Side-chain changes in a minibinder against a GyrI-like protein

Our target is a GyrI-like small molecule binding domain-containing protein from Actinomycetota.

Here is its sequence: MKMRPLEPPEDIQKMAESGGAGIKTVPAREVAYLVHKGPHSGLQDSFLKLMRWISENGYELMGPGEAVFHNDTITVKSEDDLITELRFPVRKKE

And here is the minibinder we start from: SLRITFYYPPGIGKVLKRAEEKSPTAMQEAAREIAREFVRRARENGLDEIVLDPRDVKKRFLGGRDLSDLSREDLDILFILVILALLSYAFQ

The two are predicted to dock like this:
């Protein structure tokens, strides 16, 4: 499991470009993530492992988590080639 | 590509261990029913995103059940079970 900074979402940029209140930059935040390769039936275990890792390493959840399905069963030759990313914004608990 | 976003209730981290343990069969089945409804609606509307909000999960669970017996902890566990069901069965 690895940590990386969050980037601003593209929707924020689109809103600023359309004449909203202005451009905002959100502070970089750490994301606990896991890239799951394989059938979706294994995602329950991957989700639980990642959530357990977050708790055991003294992190707390900072915002909504995400599951991103990078490909689908229509485009892959085998379920073993499915790629799913689980992402949870976190901060170290003090 | 499909994206599922989870807006957690505040106490969800405290109940993770209990969600990993066996939950009552009725809660597991309720979670699957809720997850199937989210998937059905996404497919019917051609959506590539599901947003899971604890208020929405609570409303769907309430639609056929008596809440007087559910604690806040039970609702947090139900929310985790819905996440797990969605992850396992999304768009299969």
């Amino acid at each position: 499991m690895k940590m990386r900074p969050l980037e601003p979402p593209e929707d924020i940029q689109k809103m600023a470009e359309s004449g909203g209140a202005g451009i905002k930059t959100v502070p970089a935040r750490e994301v606990a993530y896991l890239v799951h390769k394989g059938p979706h039936s294994g995602l329950q275990d991957s989700f639980l492992k990642l959530m357990r890792w977050i708790s055991e390493n003294g992190y707390e959840l900072m915002g909504p988590g995400e599951a991103v399905f990078h490909n689908d069963t229509i485009t892959v030759k085998s379920e073993d080639d499915l790629i799913t990313e689980l992402r949870f914004p976190v901060r170290k608990k003090e | 590509s499909l994206r599922i976003t989870f807006y957690y209730p505040p106490g969800i981290g405290k109940v993770l261990k209990r969600a990993e343990e066996k939950s009552p069969t009725a809660m597991q089945e309720a979670a699957r029913e809720i997850a199937r409804e989210f998937v059905r609606r996404a497919r019917e509307n051609g959506l590539d995103e599901i947003v899971l909000d604890p208020r929405d999960v609570k409303k769907r669970f309430l639609g056929g059940r008596d809440l007087s017996d559910l604690s806040r902890e039970d609702l947090d566990i139900l929310f985790i079970l819905v996440i797990l069901a969605l992850l396992s069965y999304a768009f299969q």

All the structures and binding effects that follow come from computation, and none from measurement.

We begin with I83→L, L84→A and L87→E in the binder. Relative to the starting design, our first reference, they are likely to be very detrimental to binding. The original residues all sit on the binder's fourth helix and rest against the target's F47, with L84 also reaching target Q44 and L48. The variant cannot be placed on the target with confidence. Shrinking one hydrophobic side chain and putting a charge on another plausibly spoils the cover over that aromatic ring, though we cannot divide the blame.

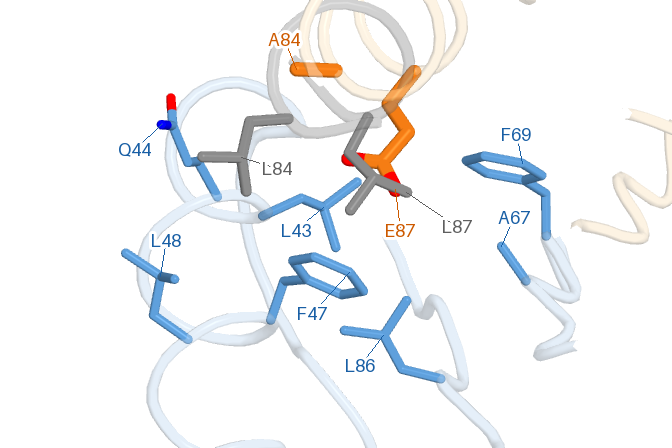
Binder L87→E and L84→A are shown near target Q44, F47 and L48, with old side chains gray, new ones orange and target residues blue. Throughout, dashed lines are the polar contacts of just the one model drawn; a bond that most other predictions lack is treated as absent in the text.

Next come F6→L, L84→P and A90→S. Judged against the reference, they confer greatly diminished predicted binding. F6, on the binder's first strand, makes a backbone hydrogen bond with target G65 and lies against target E66 and F88, while the binder's A90 only grazes target F69. No reliable complex emerges after the change. Leucine may underfill the ring's space, and proline may distort the fourth helix where it meets the target.

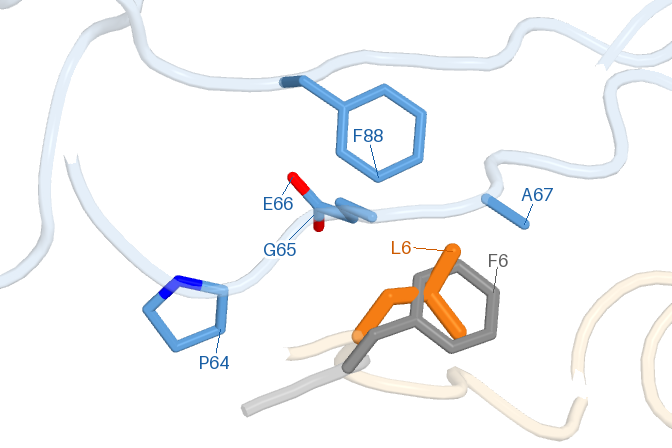
Binder F6→L is shown with target G65, E66 and F88.

Now take I4→V on its own: a probable improvement in binding. Either residue at this strand position forms a backbone hydrogen bond with target A67 and leans on target F69, so the contacts don't explain the gain. Perhaps valine, one carbon smaller and equally suited to a strand, fits more easily. This design becomes the reference.

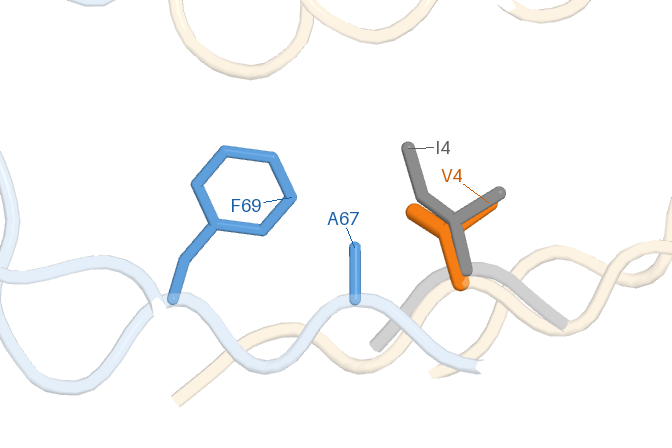
Binder I4→V is shown with target A67 and F69.

We then evaluate V4→I, T5→I and S88→T. This binder is predicted to bind more weakly than the reference. Binder position 4 keeps its partners, and position 5 still rests on target P64. On the fourth helix, S88 had a hydrogen bond to target Q44, whereas threonine only skims target H40, S41 and Q44. Undoing the previous step probably accounts for at least some of the loss, and we keep the valine.

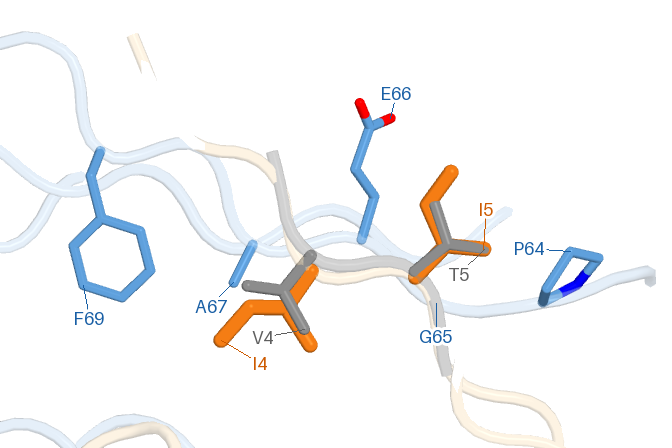
Binder V4→I and T5→I are shown with target P64, A67 and F69.

In terms of binding, our next substitution, T5→N, presumably makes the binder far inferior to the reference. Threonine sits against target P64, but asparagine leaves it and hardly meets target G65 and E66. The binder's neighboring F6 also loses touch with target A67. Threonine branches at its beta carbon, a shape that favors strands, so the more polar asparagine, which lacks that branch, may cost both packing and strand geometry.

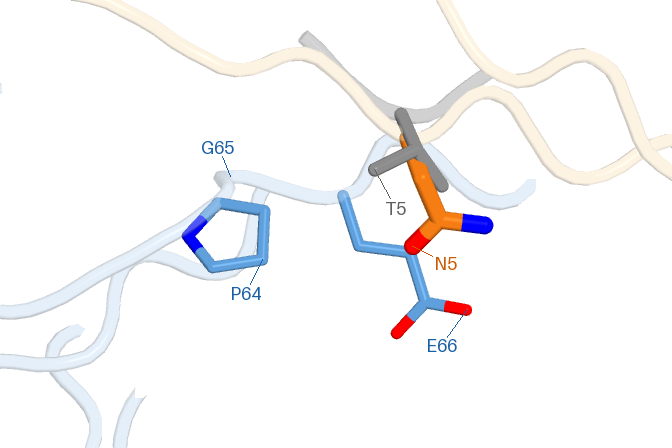
Binder T5→N is shown with target P64, G65 and E66.

The form carrying G13→D and L84→M is expected to grip the target more tightly. Position 13, on the binder's first helix, has no lasting target contact before or after. At binder position 84, methionine gives up a backbone hydrogen bond to target Q44, but stays against Q44 and F47 and extends to the target's L48. Its flexible chain may follow this helical surface better, although the aspartate could contribute too. We carry both forward.

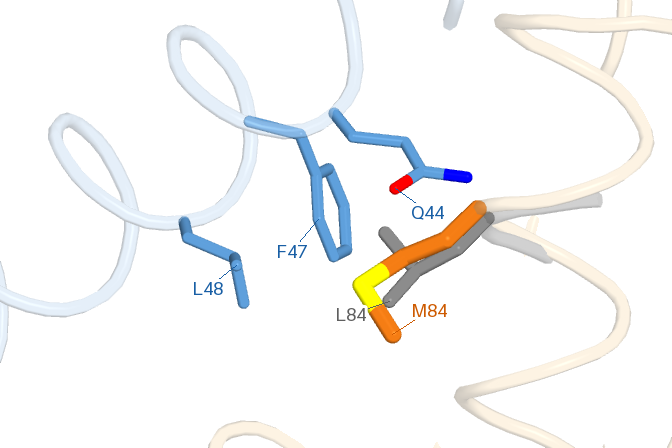
Binder L84→M is shown with target Q44, F47 and L48.

To that design we add Y8→M, D66→R and F91→M, all in loops, which together are likely to benefit binding relative to the reference. The binder's Y8 touched target L61, P64, G65 and F88 and hydrogen-bonded to the G65 backbone. Methionine loses that bond and settles among target F47, L61 and F88, a wholly hydrophobic setting that should suit it. Binder position 91 stays on target F69, and position 66 has no steady partner on the target. Meanwhile binder I12 gains target M51 and binder D13 hydrogen-bonds to target S55, though binder E20 leaves target L48. The credit belongs to the set, which enters the reference.

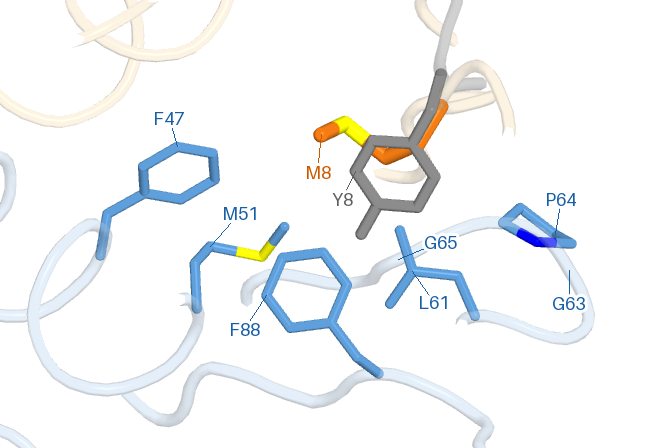
Binder Y8→M is shown with target F47, L61, G65 and F88.

Judged against this reference, T5→I alone confers essentially no change in predicted binding. Isoleucine keeps the contact with target P64 and adds target E66, while the binder's S1 and L2 stop packing against target H40's distant neighbor in the fold, H70, and target F69, respectively. Since isoleucine is also beta-branched, shape seems to matter more here than threonine's hydroxyl. We stay with threonine.

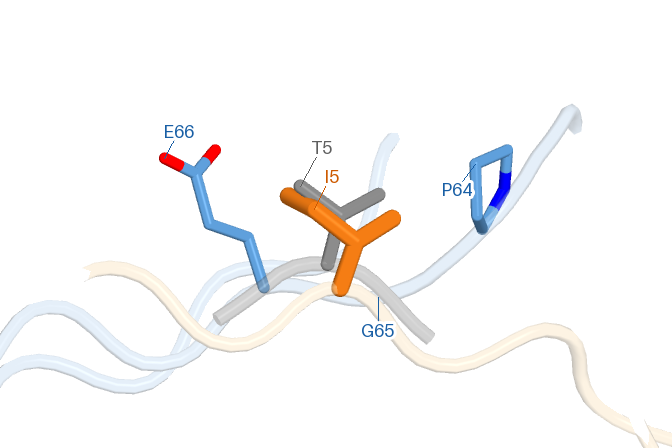
Binder T5→I is shown with target P64, G65 and E66.

Now consider L2→I, V4→P, I12→V and S88→T: a probable impairment, and a large one. Binder position 2 loses its backbone hydrogen bond with target F69. Proline retains a backbone bond with target A67, but it has no amide hydrogen and generally suits strands poorly. The binder's I12 spanned target M51, I54, S55, E60 and L61, of which valine reaches only M51. Binder position 88 trades hydrogen bonding for contact with target S41. A disturbed strand and a less engaged first helix could each be costly.

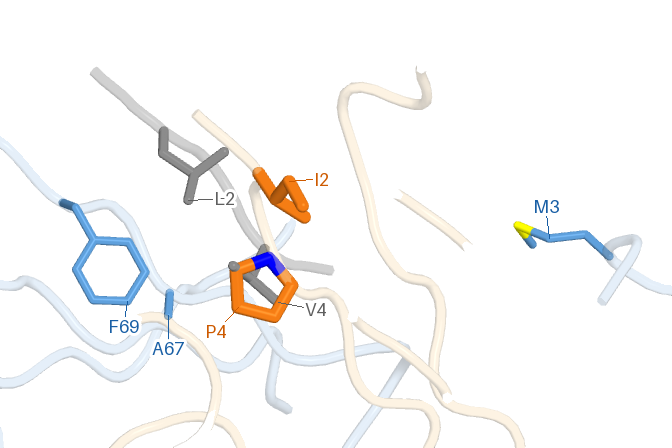
Binder V4→P and L2→I are shown with target M3, A67 and F69.

We next evaluate S1→P, L16→I, A26→E and S88→T. This binder is computed to bind more strongly than the reference. Its first residue eases away from target H70, position 16 keeps target M51 and R52, and position 26, on the second helix, makes no stable contact. Its T88 rests against target Q44 in place of serine's hydrogen bonding.

Around them, the interface shifts. The binder's V15 meets target F47, its A19 backbone hydrogen-bonds to target Q44, and its E20 regains target L48. In exchange, binder I83 and L87 leave target F47, and binder L2 no longer packs against target F69. Closer seating of the first helix may explain the gain, but we cannot assign it to one substitution. All four go into the reference.

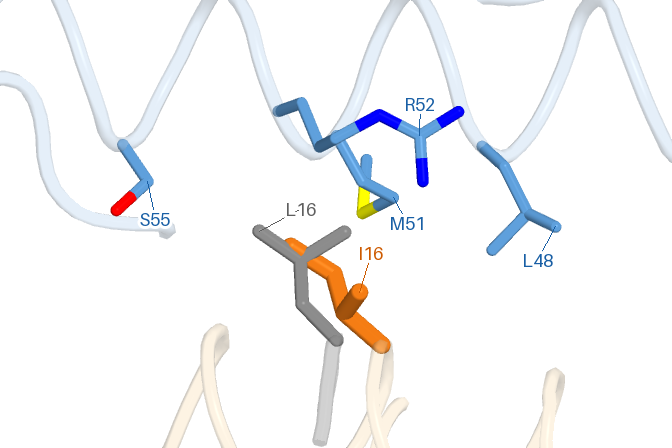
Binder L16→I is shown with target M51 and R52.

As for L2→E, L86→I and L87→R, they presumably leave the binder far inferior to the reference at binding the target. Beforehand, binder L2 pairs with the backbone of target F69, binder L86 lies against that same residue, and binder L87 nestles among the target's L43, F69 and L86. Afterward there is no trustworthy bound arrangement. Burying arginine's charge in so oily a patch is a reasonable suspect, though it is not tested alone.

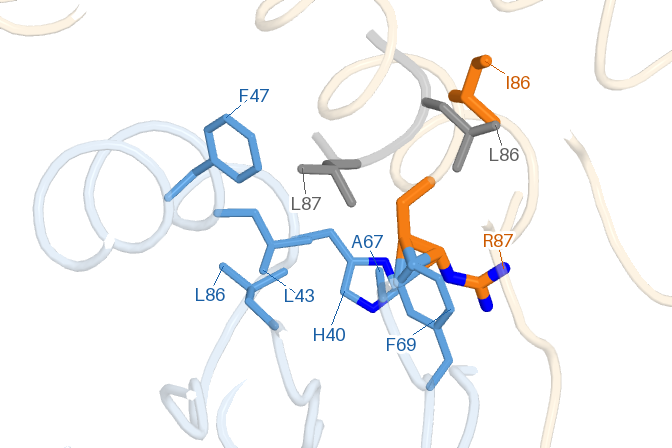
Binder L87→R and L86→I are shown with the target's L43, F69 and L86.

The form with P1→Y and F6→W is predicted to grip the target much less tightly. Tyrosine picks up target V68. Tryptophan keeps phenylalanine's contacts with target F47, G65, E66 and F88, backbone bond included, and adds target A67. However, binder I12 loses target I54 and S55, and binder D13 loses its bond to that serine. The larger ring may be nudging the first helix away. Notice that added contacts at the substituted positions need not make a better design.

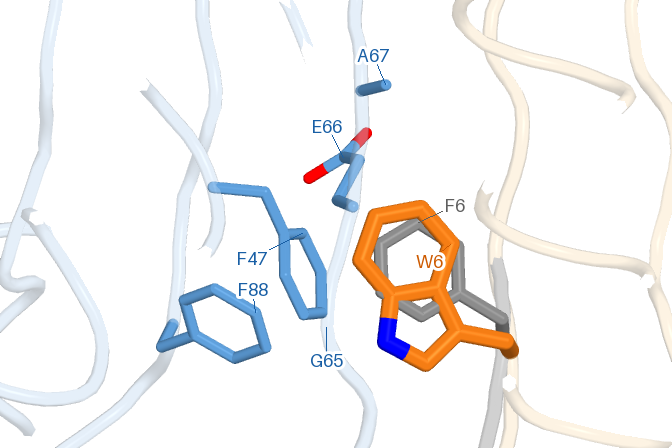
Binder F6→W is shown with target F47, A67 and F88.

The pair L2→F and K58→R is likely to be neutral for binding, relative to the reference. Phenylalanine preserves the backbone bond with target F69 and now packs against it as well, but binder L86 loses its own contact there, so the effects may cancel. Position 58, on the binder's third helix, has no persistent target contact either way. The reference stands.

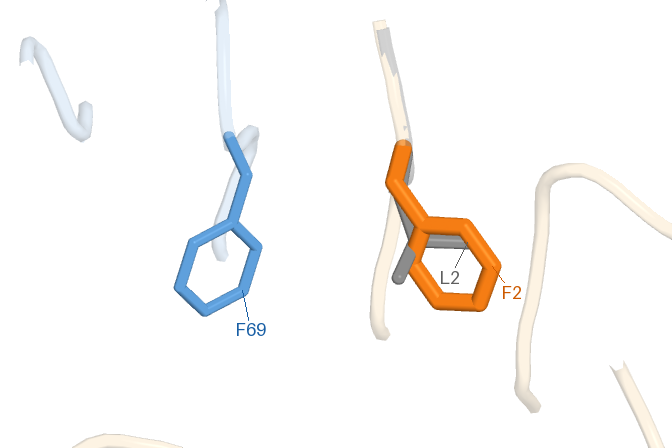
Binder L2→F is shown with target F69.

Then we have Y7→F, A19→Y and L87→N, which, judged against the reference, confer sharply diminished binding in the prediction. In the reference, binder Y7 lies on target P64, the backbone of binder A19 bonds to target Q44, and binder L87 occupies the hydrophobic patch by target L43 and F69. The variant has no dependable placement. Tyrosine may be too bulky where alanine approaches so closely, and asparagine is probably too polar to replace that leucine.

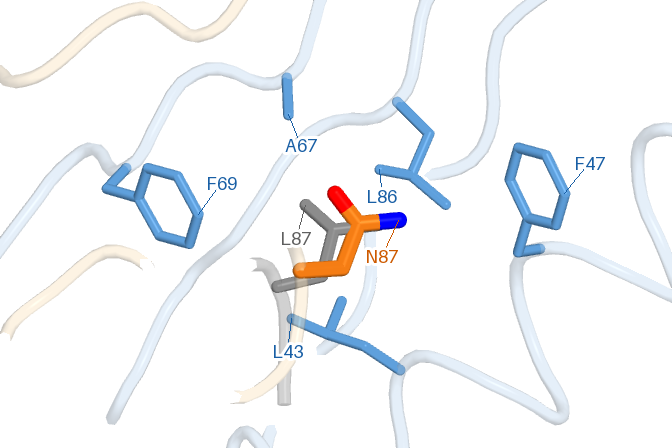
Binder L87→N is shown with target L43, F69 and L86.

Take V4→R, I12→M, A19→S and M84→Y together: probably a severe impairment of binding. These reach across the interface, since binder V4 sits on target F69, binder I12 on the surface around target M51, binder A19 by target Q44, and binder M84 on target Q44 and F47. With no convincing complex to inspect, we can only suspect the charge at position 4 or the rigid bulk at position 84.

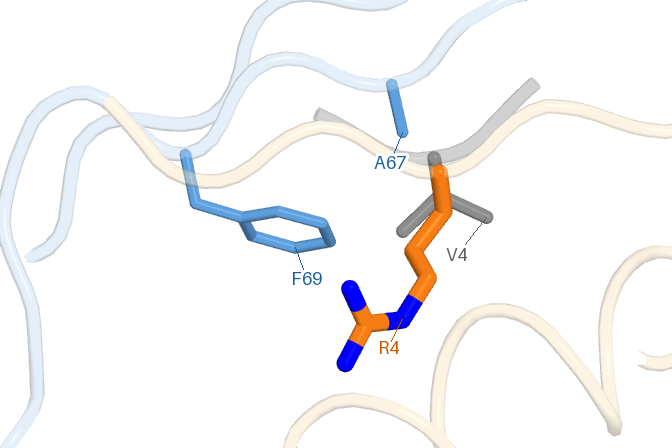
Binder V4→R is shown with target A67 and F69.

We evaluate L2→F by itself. This binder is expected to bind about as strongly as the reference. The backbone bond with target F69 persists, while binder L86 loses target F69 and binder L87 loses the target's L86. The aromatic ring appears to offer no net advantage, and leucine stays.

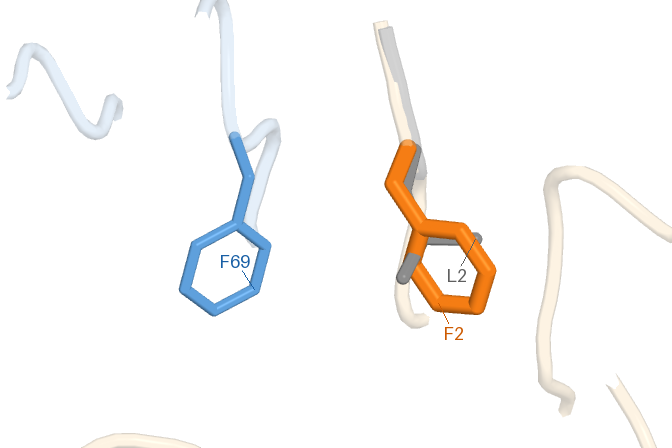
Binder L2→F is shown beside target F69.

For binding the target, P1→L, F6→Y and E20→P presumably make the binder inferior to the reference. Leucine only brushes target F69. Tyrosine keeps phenylalanine's partners and adds a hydrogen bond to the backbone of target E66. Proline still touches target L48, but gives up glutamate's salt bridge with target R52 and may strain the first helix. Elsewhere, binder D13 gains a salt bridge with target K93, while binder V4, M8 and I12 lose target F69, F47 and I54, respectively. The new polar contacts apparently do not cover the losses.

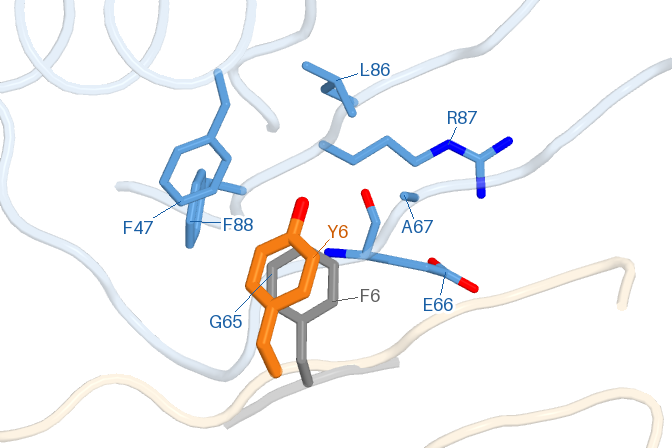
Binder F6→Y is shown with target F47, G65, E66 and F88.

The form bearing V4→T, D13→Y, I16→A and M91→F is modelled as gripping the target far less tightly. Before the change, binder V4 and M91 both touch target F69, binder D13 bonds to target S55, and binder I16 covers target M51 and R52. After it, the binder's position is uncertain. A hydroxyl beside the aromatic ring, a gap left by alanine and the loss of aspartate's hydrogen bond might all contribute.

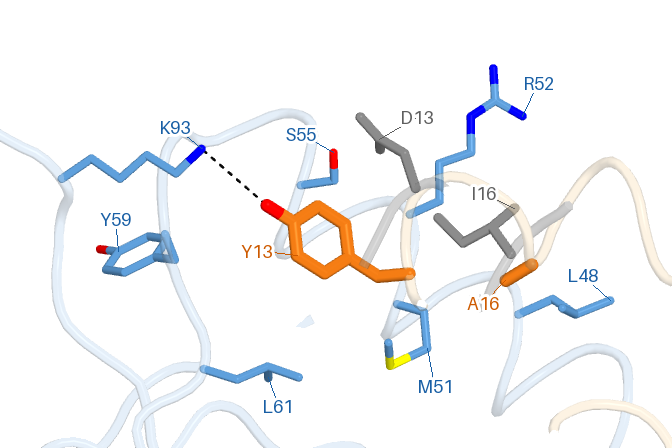
Binder D13→Y and I16→A are shown with target M51, R52 and S55.

That leaves our reference as the best design overall, predicted to bind far better than the one we started with. It carries S1→P, I4→V, Y8→M, G13→D, L16→I, A26→E, D66→R, L84→M, S88→T and F91→M.

Here is its sequence: PLRVTFYMPPGIDKVIKRAEEKSPTEMQEAAREIAREFVRRARENGLDEIVLDPRDVKKRFLGGRRLSDLSREDLDILFILVIMALLTYAMQ

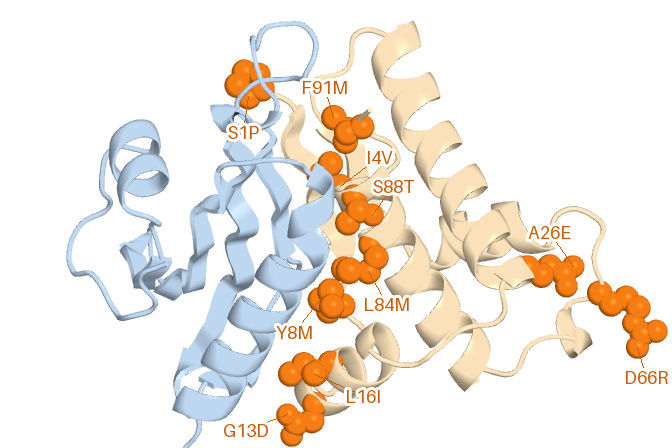
The whole final complex is shown with the target pale blue, the binder pale orange and the side chains that differ from the start as orange spheres.

So what does this target want from a binder? The predictions favor, first, a strand whose positions 2, 4 and 6 pair with the backbones of target F69, A67 and G65. Binder position 2 accepts leucine or phenylalanine, position 4 prefers valine to isoleucine, and position 5 does well with beta-branched threonine or isoleucine against target P64, but badly with asparagine. Phenylalanine is the best-supported choice at binder position 6, although its replacements all come with other substitutions.

Second, they favor hydrophobic cover for the target's F47, M51, L61, F69 and F88. The binder supplies it with methionines at 8, 84 and 91, isoleucines at 12 and 16, valine at 15, and leucines at 86 and 87. Around that core, binder D13 and E20 offer polar partners to target S55 and R52, while a small A19 and T88 on the binder sit against target Q44.

What they seem to disfavor is proline at binder positions 4, 20 or 84, charged or polar side chains at 4 or 87, and smaller ones at 12, 16 or 84. Those warnings come from combined substitutions, so they are inferences, but they agree on keeping the strand paired and the hydrophobic surface snugly covered.